Client: The target is a macro domain-containing protein from Actinoplanes: MPVDLVDIRAGDLFAQGFPALAHGVTCVGVMDHGFRVRWPAMYDRYRARCRAGMLRLGGLMSWKAPDGLIVYNLVVAQRAGTPPDLTALRSALAAALDDAERREIRSIGLPQFGDWDVVGPVVREVAAGSSVRIVVMRS

The starting nanobody, numbered sequentially along its chain: QLQLVESGGGLVQAGGSMRLSCAASGTVPIKLMGWHRQAPGKQRELVAKITRYQSLYDDSVKGRFTISRDNTKNTVYLQMNSLKVEDTAVYYCAAVVDRITGKLYWGQGTQVTVSS

A model of the two together, with the target as the first chain:
Amino acid sequence: MPVDLVDIRAGDLFAQGFPALAHGVTCVGVMDHGFRVRWPAMYDRYRARCRAGMLRLGGLMSWKAPDGLIVYNLVVAQRAGTPPDLTALRSALAAALDDAERREIRSIGLPQFGDWDVVGPVVREVAAGSSVRIVVMRS
Amino acid sequence: QLQLVESGGGLVQAGGSMRLSCAASGTVPIKLMGWHRQAPGKQRELVAKITRYQSLYDDSVKGRFTISRDNTKNTVYLQMNSLKVEDTAVYYCAAVVDRITGKLYWGQGTQVTVSS
């Protein structure tokens, strides 16, 4: 049916065994609780990069967990509480997919975020240019 | 600016094999090439796609179909083995130049008919 390989599944994002995860972050050091508490070292580095002005809309911060899991922090919002900037999402996700391909990662899990009727089509369009399967987890 | 020309379709008996080819013309680098198919009364769906790093297959063809790419000829191939009647469709070559947009460029399609 779709011209891409974006799957939507129910379940806990962190329990699926994905080789990589992606999620949206702000330019100002705000990160989702689930990611922040699981990888405090990643969160500390992310905050330091935000304070240094190194993370701007459309940017990417990758992190390799001790067990080898890769986490892609997609800079998609200037501030907490604002909708994802879709141009930023395209650029950040494209960079993440490029890195995943170079690492021979075959799939990336990500949560549904924002208004998915708006965000979902963008994720599908960017995924069309990648051989990495995207799995979107709904609650 | 980018043109895709498929060849290799036709009629084959179930259990048989067939190889599709698609040549791309143009001067822009191609990030991804692939194959989609459209069965009668159904929407077009992904079969397989390939980048310089790896390939990806729909689960329904995994283990039976192999996508490969010859970068010196800007050509992508689909080797189809153990064909089933359910594989009957028009097969379309596809290419993506710009990953940020994900815009698909399409060939004209080639008919594959699998008879029992």

Consultant: All structures and outcomes here are computed predictions, untested by experiment.

Client: For the first round, comment on whether Y53E with R99N favours or disfavours binding.

Consultant: The pair is predicted to disfavour binding strongly. The binder's Y53, in CDR2, rests against target E101 and R102, while its R99, in CDR3, forms salt bridges with target D98 and E101. The variant has no reliable pose. Adding an acid and removing a positive charge near this acidic patch may be costly, but neither replacement can be blamed alone.

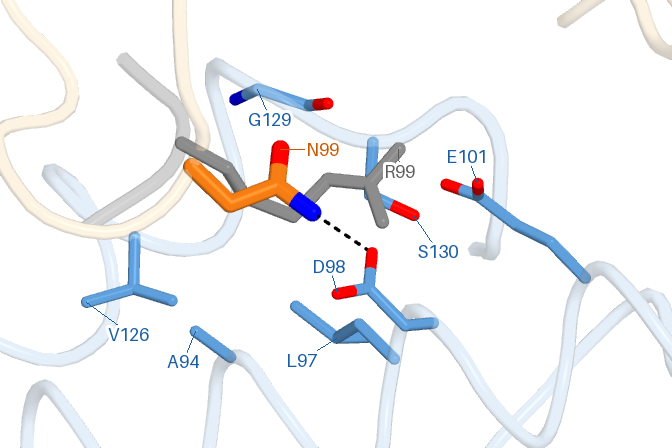
R99N near target D98, E101 and G129, with the old side chain gray, the new one orange and target residues blue. In every panel, a dashed line is a polar contact in that particular model; the text follows the consensus of the predictions, so the two can differ.

Client: Tell me if G102K compromises binding.

Consultant: Yes, predicted binding is severely compromised. The binder's G102, in CDR3, only grazes target E125 and A128. Lysine might seem suited to that glutamate, but no dependable pose emerges. Perhaps the loop needs glycine's small size or flexibility.

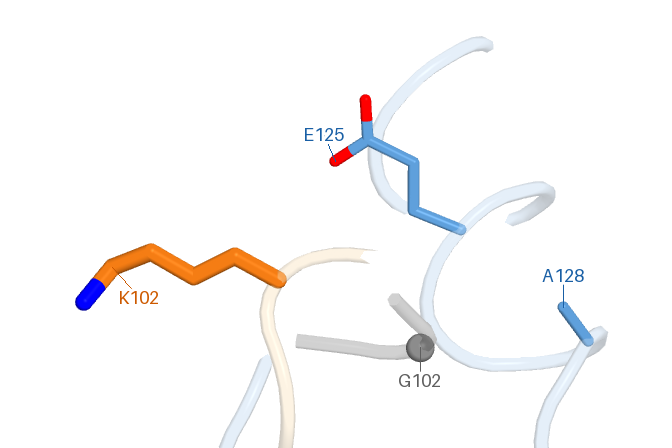
G102K laid onto the earlier design's pose, beside target E125 and A128.

Client: Does L104Y enhance binding?

Consultant: No, it reduces predicted binding. The binder's L104, in CDR3, makes a hydrophobic contact with target V3. Tyrosine may be too bulky or polar there, though its placement is uncertain.

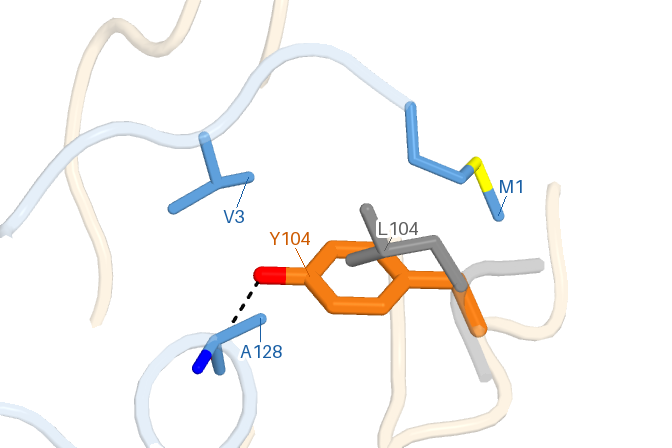
L104Y with target M1, V3 and A128.

Client: Does L32Y make the binder stick better?

Consultant: No, modelled binding is far worse. The binder's L32, in CDR1, lies against target G129 and S130. Such small residues let it approach the backbone, possibly leaving no room for a ring. The variant cannot be placed reliably.

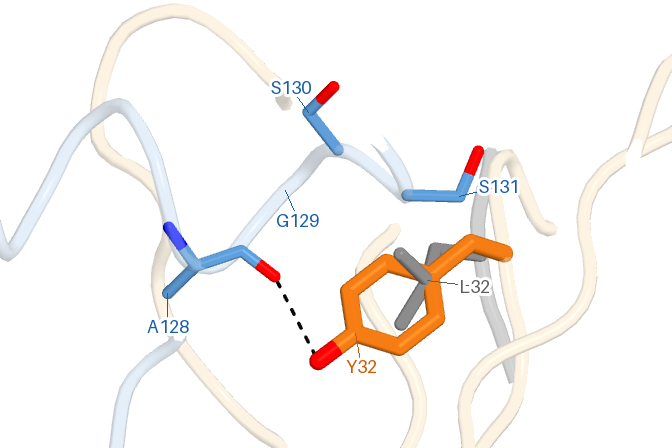
L32Y beside target A128 through S131.

Client: What happens when the binder carries R99D?

Consultant: Binding is expected to deteriorate sharply. Arginine pairs with target D98 and E101 and hydrogen-bonds to the G129 backbone. Aspartate would presumably repel both acids, although there is no trustworthy pose to show it.

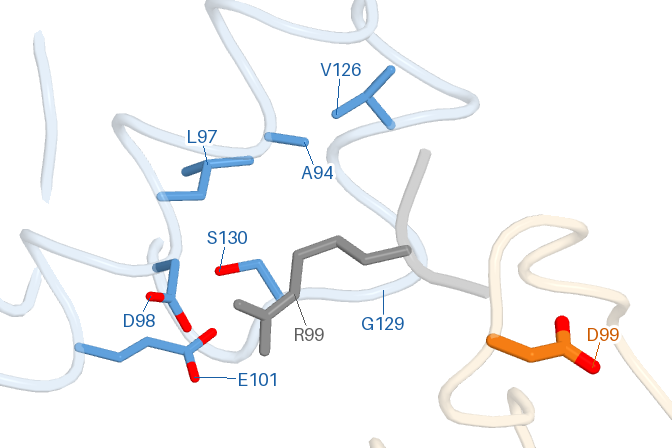
R99D laid onto the earlier design's pose, near target D98, E101 and G129.

Client: Comment on whether Q54W favours or disfavours binding.

Consultant: It heavily disfavours predicted binding. The binder's Q54, in CDR2, hydrogen-bonds to the target's I105 backbone and to both the backbone and side chain of S131. Tryptophan probably cannot reproduce the compact amide's network, and its pose remains unresolved.

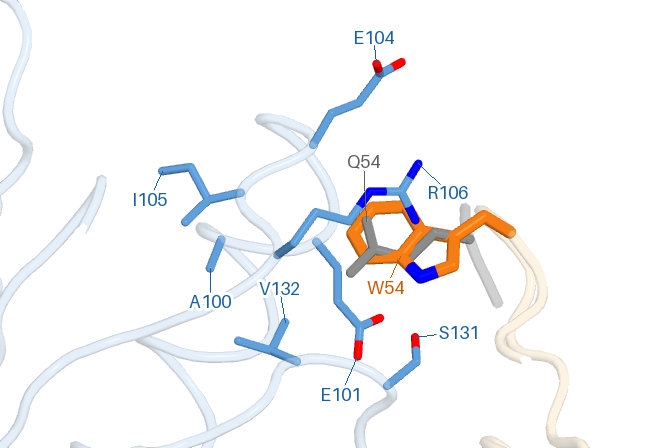
Q54W among target E101, I105, R106 and S131.

Client: Tell me if L104V compromises binding.

Consultant: Yes, computed binding is weaker. Valine keeps the hydrophobic character but is shorter, so it may fail to reach target V3. Without a reliable pose, that is only an inference.

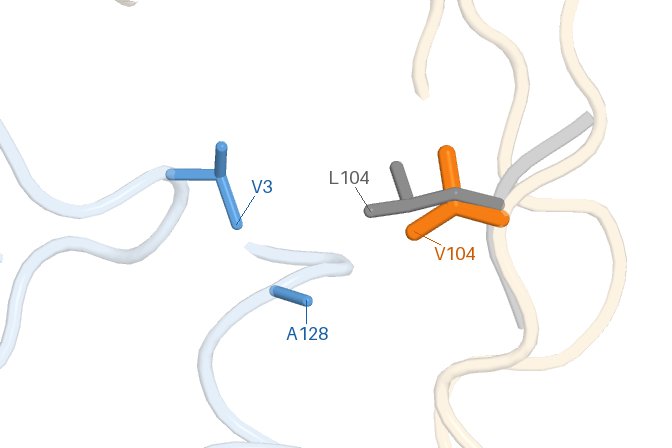
L104V with target V3 and A128.

Client: Does T101N enhance binding?

Consultant: No, it is predicted to reduce binding. The binder's T101, in CDR3, only brushes target R90 and E125, and the variant's placement is uncertain. These contacts do not explain the loss.

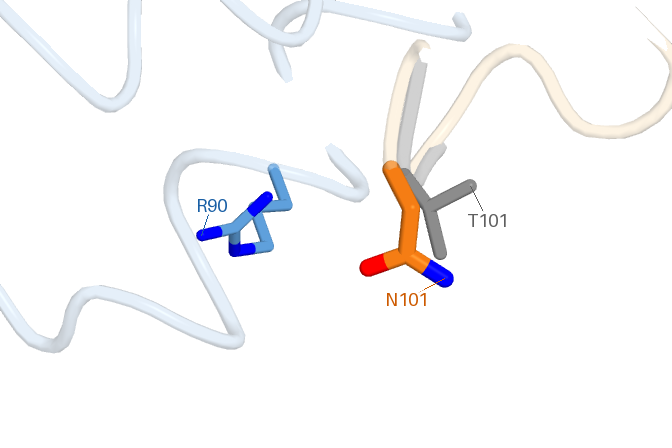
T101N beside target R90.

Client: Do L56N and G102R together make the binder stick better?

Consultant: No, they make predicted binding much worse, with no convincing pose. The binder's L56, in CDR2, leans on target S131, and asparagine may weaken that packing. Arginine, like lysine earlier, may crowd the space near target E125 and A128. The effects cannot be separated, and the starting design remains the running best.

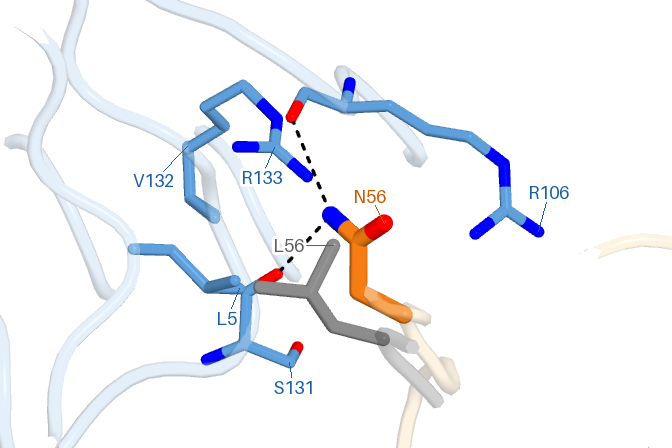
L56N near target L5, S131 and R133.

Client: What happens with R99S?

Consultant: Binding is predicted to improve, making this the running best. Serine gives up arginine's salt bridges and only skims target A94, V126 and G129. However, the binder's K31, in CDR1, now forms a salt bridge with target E101 and a hydrogen bond to the G129 backbone. A small, neutral residue seems to let K31 take over, without the repulsion aspartate would bring.

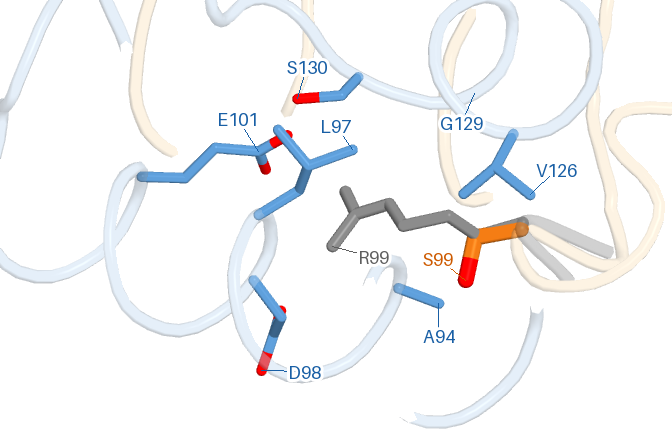
R99S with target A94, D98, E101, V126 and G129.

Client: Comment on whether adding S55T and I100A favours or disfavours binding.

Consultant: The pair favours modelled binding, and both join R99S in the running best. In CDR2, T55 keeps serine's backbone hydrogen bond to target R106. In CDR3, A100 still sits against target R90 and restores a backbone hydrogen bond to it seen in the starting design.

Elsewhere, binder Q54 gains packing against target E101 and R106, and binder K49 shifts a hydrogen bond from the target's A127 backbone to that of A128. Binder L46 loses its contact with target L5, and binder T51 its hydrogen bond to target S131. The interface appears to resettle, but this round isolates neither replacement.

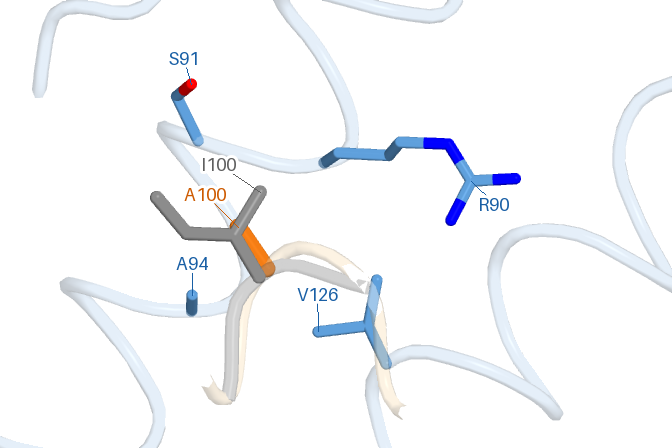
I100A near target R90, S91, A94 and V126.

Client: Tell me if L104I compromises binding.

Consultant: It doesn't; it strengthens predicted binding and is carried forward. By now L104 has no consistent target contact, whereas isoleucine lightly touches target A128. Binder K31 also gains a salt bridge with target D98. Isoleucine's shape may help position CDR3, an indirect benefit that valine does not show in the starting design.

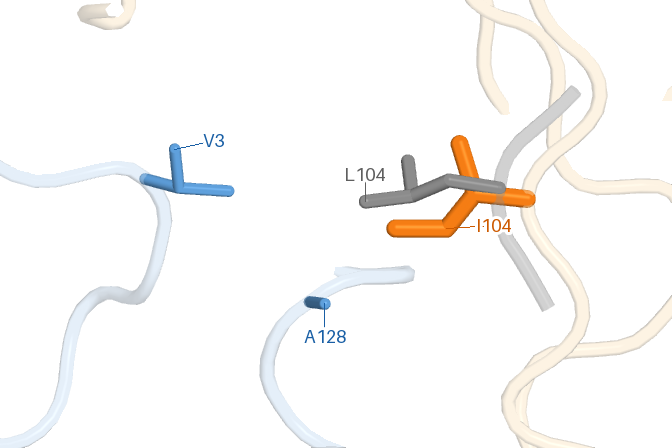
L104I with target V3 and A128.

Client: Does Y53R with S99R enhance binding?

Consultant: No, it greatly reduces computed binding. Binder R53 keeps tyrosine's contact with target R102 and gains a salt bridge with E104, but gives up packing on E101. Binder R99 again pairs with target D98 and E101. Meanwhile, binder K31 loses its bonds to target E101 and G129, and binder Q54 its packing on E101. The new salt bridges may displace a better arrangement, though either replacement could be responsible.

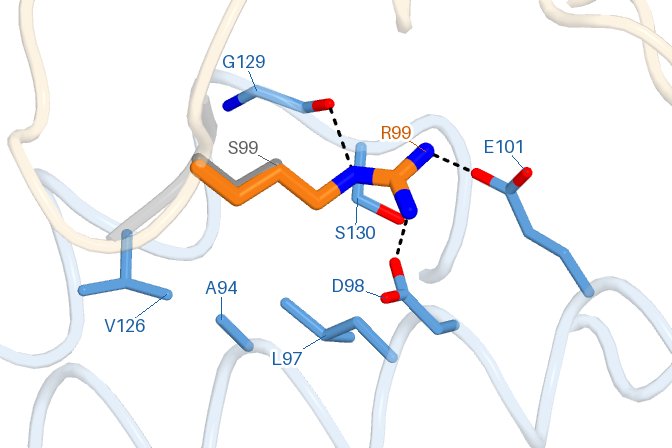
S99R near target A94, D98, E101, G129 and S130.

Client: Does A100I make the running best stick better?

Consultant: No, predicted binding is far worse. Isoleucine retains alanine's packing and backbone hydrogen bond with target R90. Binder I104 gains packing on target A128, while binder Q54 loses it on target R106. These modest shifts hardly explain so large a drop, but the round does isolate a preference for alanine, perhaps because it fits better against the target's helix.

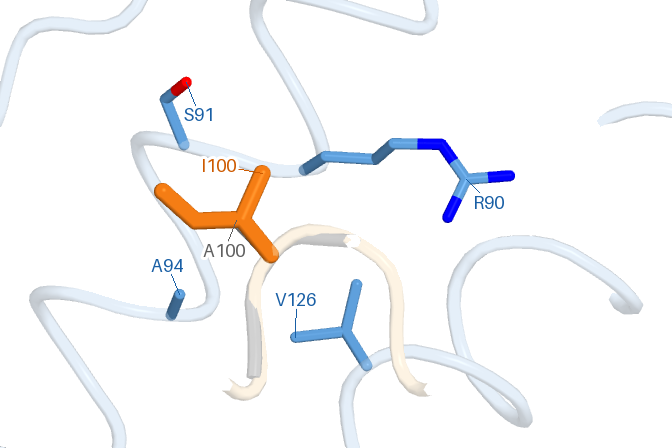
A100I near target R90, S91, A94 and V126.

Client: What happens when the binder carries K49R and Y53L?

Consultant: Binding is expected to deteriorate badly, so neither is kept. The binder's K49, in CDR2, hydrogen-bonds to the target backbone at A128 and S130, and its Y53 covers target E101 and R102. Arginine may not match lysine's geometry, and leucine lacks tyrosine's broad face. With no credible pose, the cause stays open.

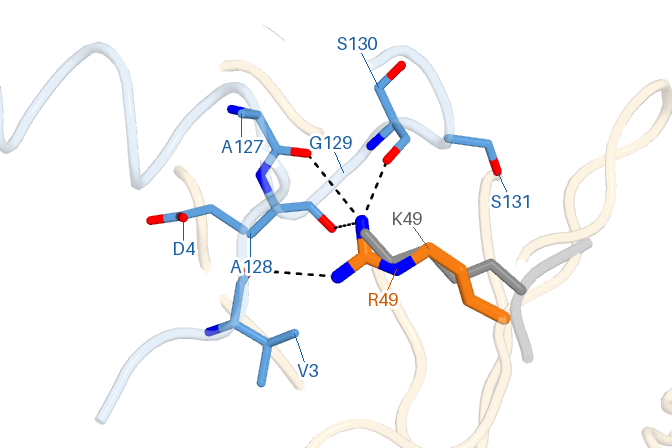
K49R near target V3, A127, A128 and S130.

Client: Which design is best overall?

Consultant: The one carrying S55T, R99S, I100A and L104I, which has a confidently modelled interface and is predicted to bind far better than the start: QLQLVESGGGLVQAGGSMRLSCAASGTVPIKLMGWHRQAPGKQRELVAKITRYQTLYDDSVKGRFTISRDNTKNTVYLQMNSLKVEDTAVYYCAAVVDSATGKIYWGQGTQVTVSS

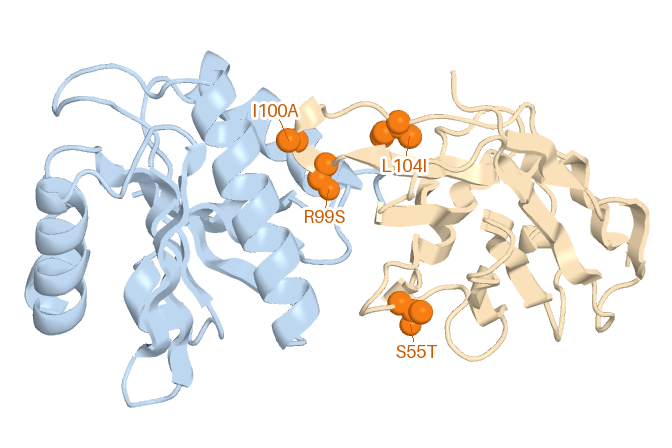
The whole final complex, with the target pale blue, the binder pale orange and side chains that differ from the start as orange spheres.

Client: What does this target want from a binder?

Consultant: The predictions favour lysine at binder position 31 facing the target's acidic D98 and E101, with a small, neutral serine at 99 apparently leaving it room. Along the target's A128 to S131 stretch, they favour aliphatic packing from binder L32, L56 and V96, plus hydrogen bonds from K49 and Q54. Binder Y53 supplies an aromatic face for target E101 and R102, while the backbones of binder T55 and A100 engage target R106 and R90, respectively.

In CDR3, they favour alanine at 100, threonine at 101, glycine at 102 and isoleucine at 104. They argue against aromatic replacements at 32, 54 and 104, an acid at 99, and bulk at 100 or 102. Even a new salt bridge deserves caution when it takes a partner from another binder residue.